# Reading a flavodoxin surface with a minibinder

A phenylalanine sits in a loop of our target, a flavodoxin family protein from Nocardiaceae, near a second loop bearing leucines and a proline. Facing it is a 71-residue minibinder. Every structure and binding effect here is computed, and none is measured.

Target sequence: MTEVKKMRALVVFESMFGNTEQIALAVADGLQSAYDVDVLNVDEAPPAIPSDIDLLVVGAPTHAFGLSRRQTRSDAATRTQGETVTKYKSVRDWLTSTSRSQNRVYAAAFGTHADKARLLPGSAARGAAKLLRRKRFDTLVKPANFFVEDVLGPLQSGEVSRAKIWGAEIAAKRVAMDMDRS

Starting binder: DPGRYVRRAKAIAEQAMELAEGYPAARRELRRLKRRYAGPGADDNPASFRRFNRRLLRILKKHLPDEVKYL

Folding the sequences together gives this model.
Amino acid sequence: MTEVKKMRALVVFESMFGNTEQIALAVADGLQSAYDVDVLNVDEAPPAIPSDIDLLVVGAPTHAFGLSRRQTRSDAATRTQGETVTKYKSVRDWLTSTSRSQNRVYAAAFGTHADKARLLPGSAARGAAKLLRRKRFDTLVKPANFFVEDVLGPLQSGEVSRAKIWGAEIAAKRVAMDMDRS
Amino acid sequence: DPGRYVRRAKAIAEQAMELAEGYPAARRELRRLKRRYAGPGADDNPASFRRFNRRLLRILKKHLPDEVKYL
């Protein structure tokens, strides 16, 4: 028998200080059980989702209880003398401008979130999930938060491992859906 | 679980007041909000909890600088 070709997944992230980037890489690692995965900084994401993508995962840091805006990104950059991982685009702007999918594309959203605001409403993950649904992506799982100890990091202990597990759970859920087709 | 929304609102308000340390106008508004939604006689239901969260976010966005609130 010929080998079974893996589905394609795209992970697109926005990251100021590297924390969200680390989570994106761990999620991609977990997805590799079912997917050939490309991980892109949103600065380099295509304007339209490639037609062969089965799963789009989007991740962003939480700014002022949601996805970033121009002012909050400018304020964040002052913390590192203007050096940030993502410099030109945002997940909010990219998702807003992305063409609506006519085919079913599954999706998931995650974000980094301050532990000191863990209980508070609003997050980048929820904001991204809402935009994905508005653009007719089919969200597979609830949005996920991964917690940082402080503005510049680090991620809380175990969050990278938890992100890998989350990616593997998404992959497993997607495979199970194919097995349950009538 | 009677009281769960009131307990959640209390915990959220207390965390918000901690975040608002050094911002007395925000802390005053949060204390009023906590009393209304988590004090004696507060409604313990999802609709009241949604209103609480909405008003809480408005207070935080009004009074706290963006640097305090992002990662």

Initially, the binder's helix 1 meets target residues Lys116 to Leu119, its helix 3 covers Phe65 and Pro121, and its C-terminal tail forms backbone hydrogen bonds with Thr62 and Ala64. Each round makes substitutions in the parent sequence, the best binder so far.

## 1. Helix 3 and the tail

If I may ask, do N53S, L60Q, Y70H and L71K loosen the binder's hold? Yes, the predicted hold is greatly reduced. In the parent, these positions touch target residues including Pro121, Phe65, Ala76 and Val151; the variant has no reliable placement. Trading two interface leucines for polar residues may be costly, but no substitution is isolated.

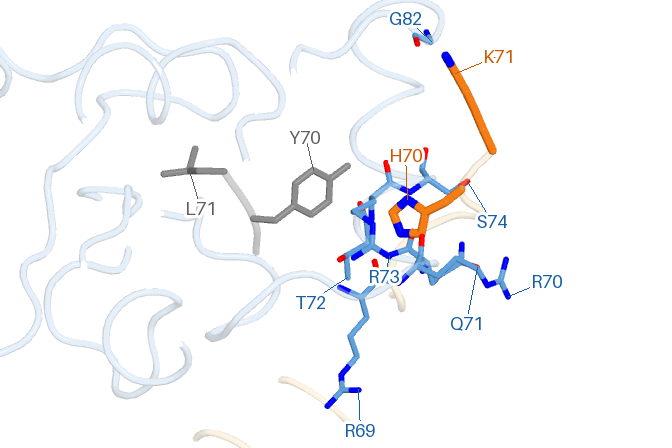
Y70H and L71K are overlaid on the parent's pose near target Arg69 to Ser74, with old side chains gray, new ones orange and target residues blue. Here and below, any dashes link polar atoms that lie close in one sampled model; the description keeps to bonds found in a majority of the models.

## 2. Position 60

If L60F were made, would you call the binder stronger or weaker? Weaker, by prediction. The new ring keeps leucine's contact with target Phe65 and adds Leu120, but binder Lys61 loses Phe65. Perhaps the bulkier side chain crowds its neighbor.

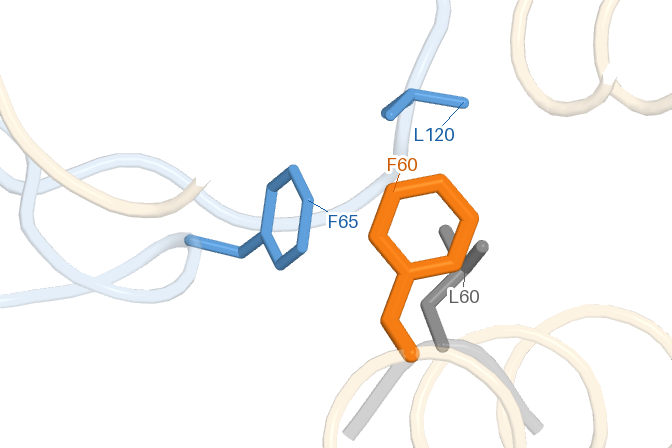
L60F is shown with target Phe65 and Leu120.

## 3. Position 69

What happens to binding when the binder carries K69L? Predicted binding improves, and this becomes the parent sequence. Both residues bond through their backbone to target Ala64 and rest against Ala64 and Phe65. The unchanged contacts do not explain the gain, though an uncharged side chain may suit these nonpolar neighbors better.

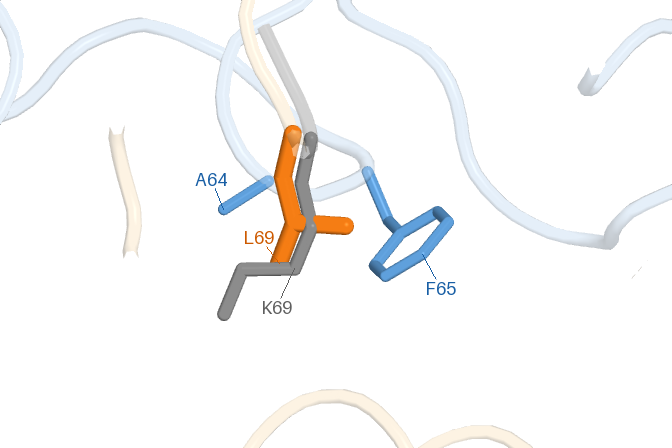
K69L is shown with target Ala64 and Phe65.

## 4. Four scattered positions

Do A11G, G22D, A25E and L69R reduce affinity? Yes, predicted affinity falls sharply, and the model cannot settle on a complex. Of the four original residues, only Leu69 makes substantial contact, at target Ala64 and Phe65. Restoring charge there is one suspect; glycine could also destabilize helix 1.

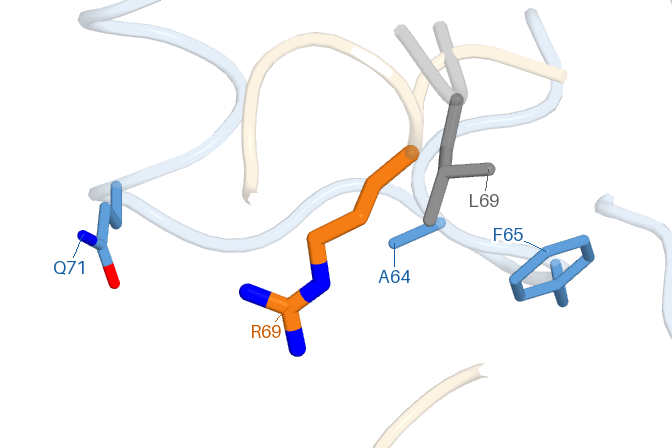
L69R is shown with target Ala64, Phe65 and Gln71.

## 5. Position 70 and three others

Is the effect of Y23R, K61R, P65G and Y70T on affinity positive, negative or null? Positive in the prediction, and all four enter the parent sequence.

The pose shifts. Binder Tyr70 lay against target His63, Asp75, Ala76, Arg79 and Val151. The smaller Thr70 instead nestles against Thr112, His113, Ala114 and Val148, hydrogen-bonding with Thr62, His63 and Thr112. Binder Arg61 adds a bond to the target's Phe65 backbone, and Val68 takes over Leu69's bond to Ala64. Binder Gly65 only brushes the target, though its flexibility may let the tail rearrange, while Arg23 makes no lasting contact. The credit belongs to the group.

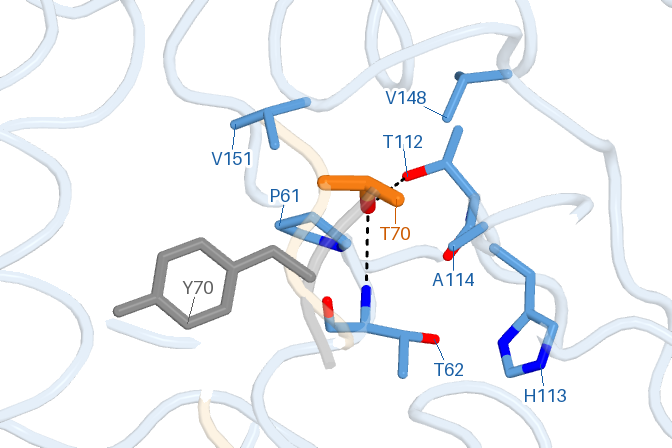
Y70T is shown near target Thr62, Thr112, His113, Ala114 and Val148, with the old binder overlaid on the new pose.

## 6. Positions 11, 60 and 67

Are A11K, L60M and E67S an upgrade? No, a predicted downgrade. Binder Glu67 forms a salt bridge and a backbone hydrogen bond with target Lys116, and serine keeps neither. Met60 retains target Phe65 and Leu120 but loses Pro121, while position 11 still only grazes Leu119. Either loss could contribute.

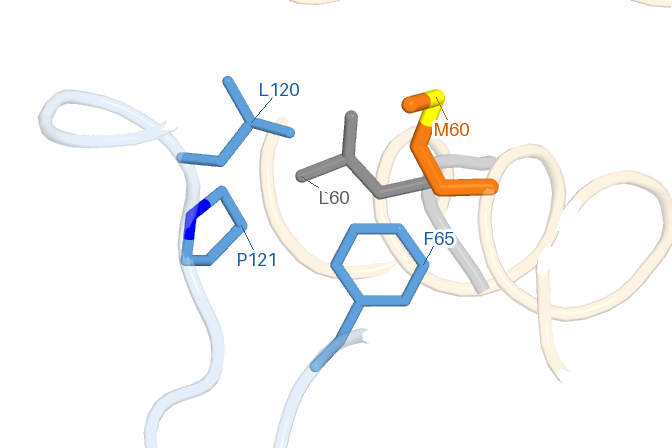
L60M is shown with target Phe65, Leu120 and Pro121.

## 7. Three aliphatic exchanges

Might I ask whether I12L, V68L and L71V weaken the hold? Yes, the modelled hold is far weaker. Binder positions 68 and 71 keep their contacts, but position 12 moves from target Leu119 to Leu120 and Pro121. Meanwhile, binder Gln15 loses its bonds to the Arg118 and Leu119 backbones. Even conservative substitutions can apparently disturb a neighbor.

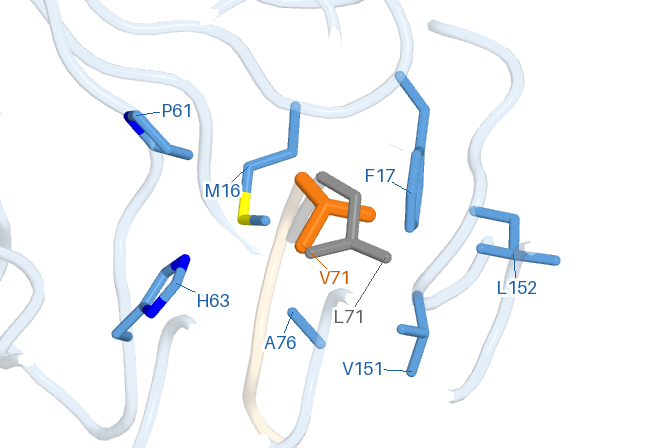
L71V is shown with target Met16, Phe17, Ala76, Val151 and Leu152.

## 8. Three consecutive tail residues

With V68M, L69K and T70Y, would you expect a stronger or weaker binder? Weaker, the model says. Binder Met68 reaches target Ala114 and Lys116, and Lys69 trades its packing for a salt bridge with Asp75. Tyr70 bonds to target Arg79 but abandons threonine's network around Thr62 and Thr112, while binder Leu71 leaves Met16, Val151 and Leu152. The new contacts seem not to repay those lost.

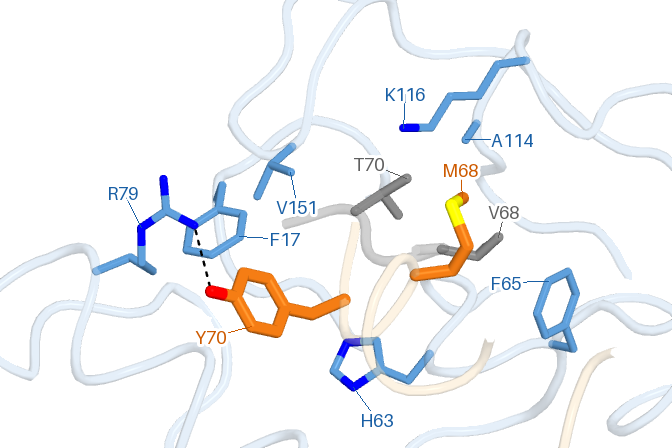
T70Y and V68M are shown near target His63, Phe65, Arg79 and Lys116, with the old binder overlaid on the new pose.

## 9. Positions 11, 56 and 71

What happens to binding with A11L, L56N and L71A? Predicted binding deteriorates. Binder Ala71 keeps its backbone bonds but no longer packs against target Ala76, Val151 or Leu152. Asn56 only skims Pro121, which leucine covered, and Leu11 remains marginal at Leu119. Lost nonpolar contact is a plausible cause.

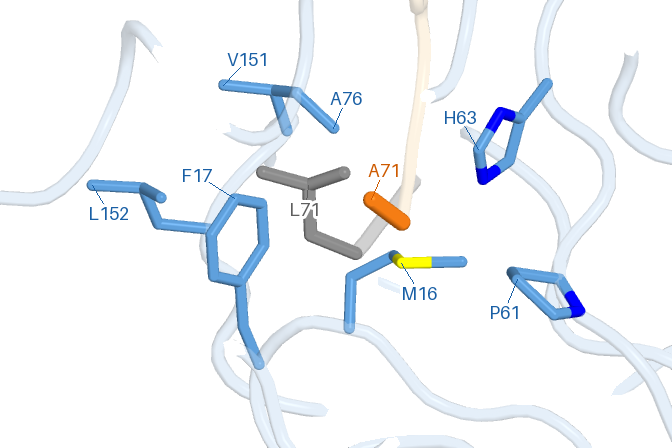
L71A is shown with target Met16, Phe17, Ala76, Val151 and Leu152.

## 10. Position 69 in the current pose

Does L69K reduce affinity? Yes, it greatly reduces predicted affinity. Binder Leu69 lies against target His63, Ala76, Arg79 and Val151, whereas lysine keeps only His63. This lone substitution agrees with round 3, suggesting that leucine's branched, nonpolar side chain fits better in either pose.

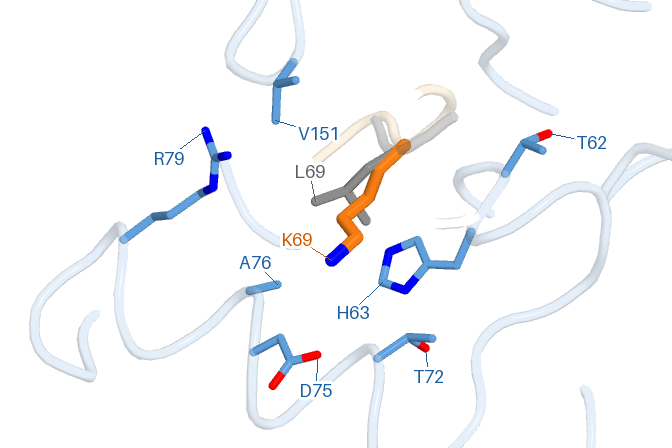
L69K is shown with target His63, Ala76, Arg79 and Val151.

## 11. Helices 1 and 2

Is the effect of A11P, M17L and A25R positive, negative or null? Positive for predicted affinity, so all three join the parent sequence. Binder Pro11 grazes target Leu119 as alanine did, positions 17 and 25 make no lasting contact, and Ile12 loses its packing on Leu119. These contacts leave the improvement unexplained.

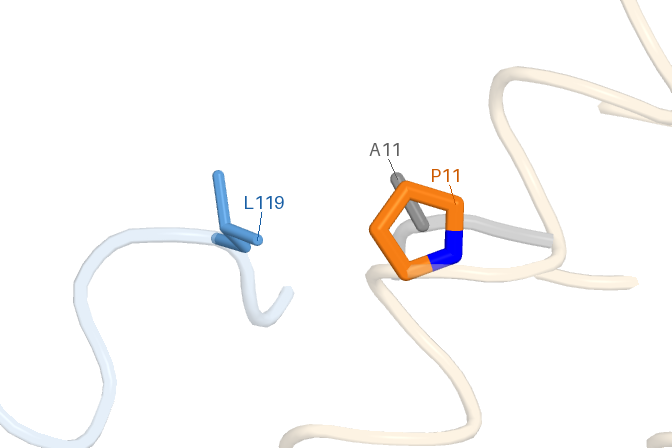
A11P is shown with target Leu119.

## 12. Four beta-branched residues

Are I12T, L60V, L64I and L69I an upgrade? No, a large predicted downgrade, with no dependable pose. In the parent, Leu60 covers target Phe65 and Leu120, Leu69 meets His63 and Val151, and the other two touch only lightly. Branching close to the backbone changes side-chain shape and tends to suit helices less well, which may matter here.

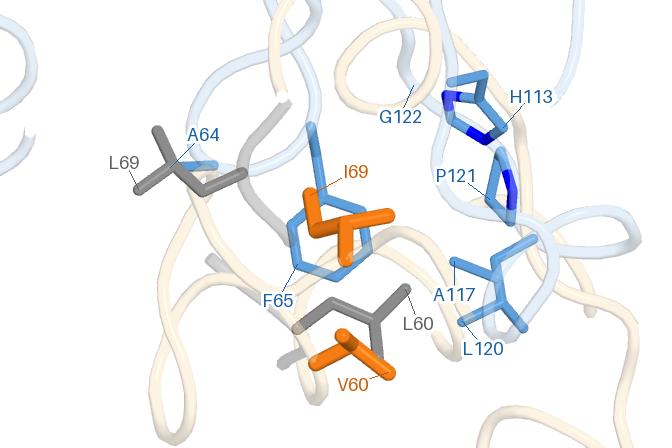
L69I and L60V are overlaid on the parent's pose near target Ala64, Phe65, Leu120 and Pro121.

## 13. Positions 53, 60 and 71

May I ask whether N53V, L60M and L71V reduce the hold? Yes, the computed hold drops greatly. Binder Val53 still touches target Pro121, but Met60 loses Leu120 and the pose shifts. Val71 leaves leucine's site by Met16, Val151 and Leu152 for the Thr112 to Ala114 patch that Thr70 occupied, suggesting that the tail has slipped.

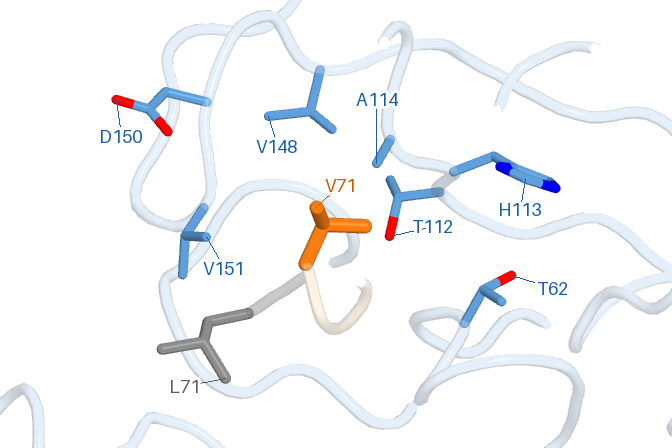
L71V is shown with target Thr62, Thr112, His113, Ala114 and Val148.

## 14. Positions 15, 57 and 68

If Q15N, L57E and V68I were made, would the binder be stronger or weaker? Much weaker, by prediction. The shorter Asn15 bonds to the target's Lys116 backbone instead of Arg118's and, of glutamine's packing partners, keeps only Leu119. Binder Glu57 loses Pro121 and Gly122, a poor neighborhood for a charge. Ile68 gives up both Ala64 and Phe65. Any of these could contribute.

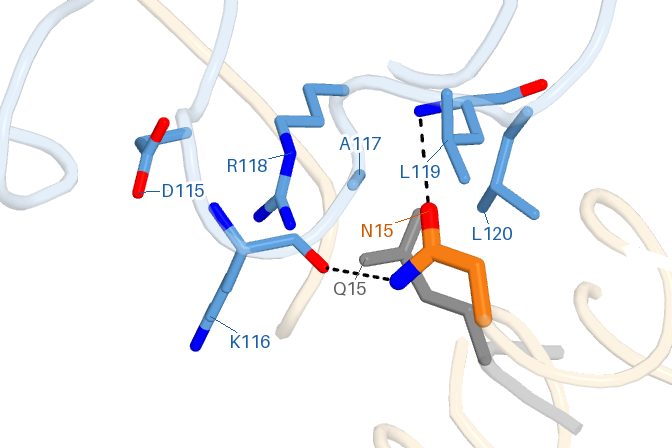
Q15N is shown with target Asp115 through Leu120.

## 15. One face of helix 3

What happens to binding with L57S, R61Q and L64H? Predicted binding deteriorates severely. Binder Ser57 merely brushes target Pro121, where leucine spanned Phe65, Pro121 and Gly122. Gln61 bonds to the Ala64 backbone instead of Phe65's, and position 64 stays peripheral. Uncovering that nonpolar patch is a likely cost.

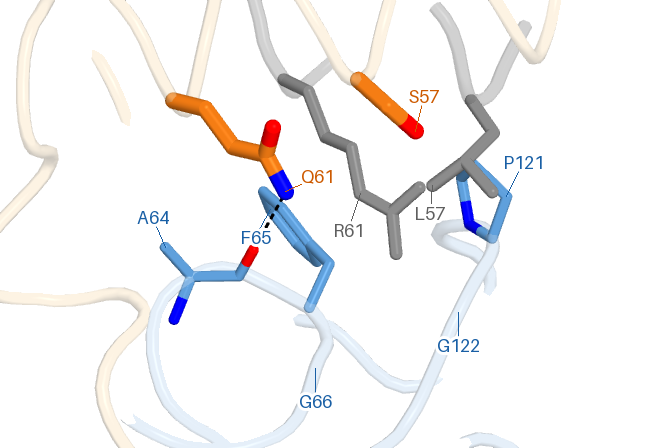
R61Q and L57S are shown with target Ala64, Phe65, Pro121 and Gly122.

## 16. Positions 29, 46, 65 and 69

Do E29A, P46E, G65P and L69K reduce affinity? Yes, they lower predicted affinity. Binder positions 29 and 46 make no lasting contact, and Pro65 only grazes the target. Lys69 leaves target His63 and Val151 for Thr72 and a salt bridge with Asp75. The binder also loses Glu67's salt bridge and Val68's bond to Ala64, suggesting a tail drawn out of place.

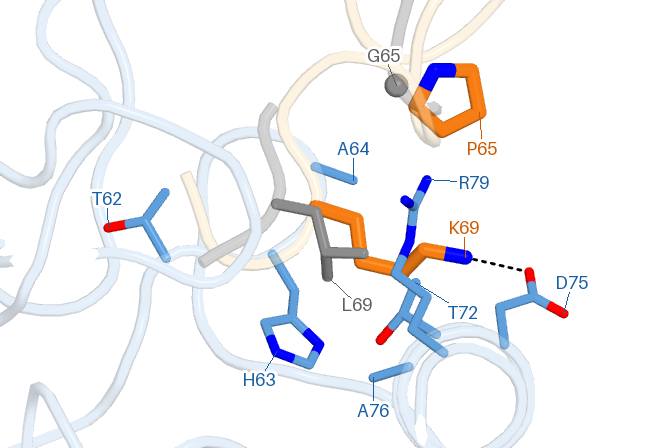
L69K and G65P are shown with target His63, Ala64, Thr72 and Asp75.

## What this target wants

The best design comes from round 11 and carries A11P, M17L, Y23R, A25R, K61R, P65G, K69L and Y70T. Its predicted binding is far better than the starting binder's, and its interface is modelled with confidence.

Final binder: DPGRYVRRAKPIAEQALELAEGRPRARRELRRLKRRYAGPGADDNPASFRRFNRRLLRILRKHLGDEVLTL

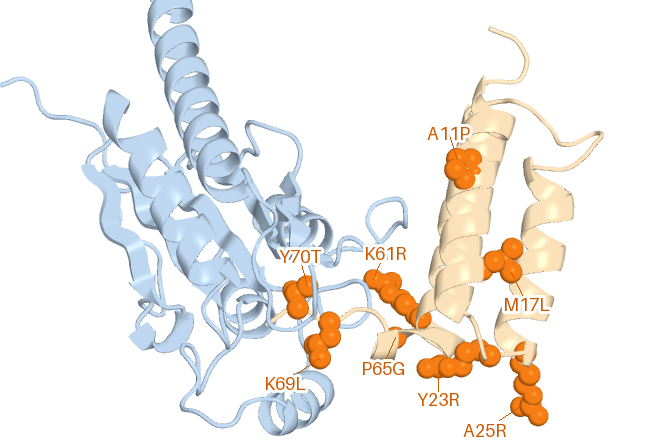
The final complex has the target in pale blue, the binder in pale orange and side chains that differ from the start as orange spheres.

The predictions favor leucines at binder positions 56, 57 and 60 over the target's nonpolar patch of Phe65, Leu120 and Pro121. Around it, they favor polar side chains with reach: Gln15 for the target's Arg118 and Leu119 backbones, Arg61 for the Phe65 backbone and Glu67 for Lys116.

In the binder's tail, they favor Val68 pairing with target Ala64, leucine at 69, a small hydrogen-bonding threonine at 70 beside target Thr62 and Thr112, and a full-length leucine at 71 against Met16, Val151 and Leu152.

They disfavor lysine at binder position 69 and phenylalanine at 60, both tested alone. More tentatively, since those substitutions come in groups, they disfavor polar residues at 56 and 57, shorter side chains at 15 and 71, and trading the tail's packing for a salt bridge with target Asp75.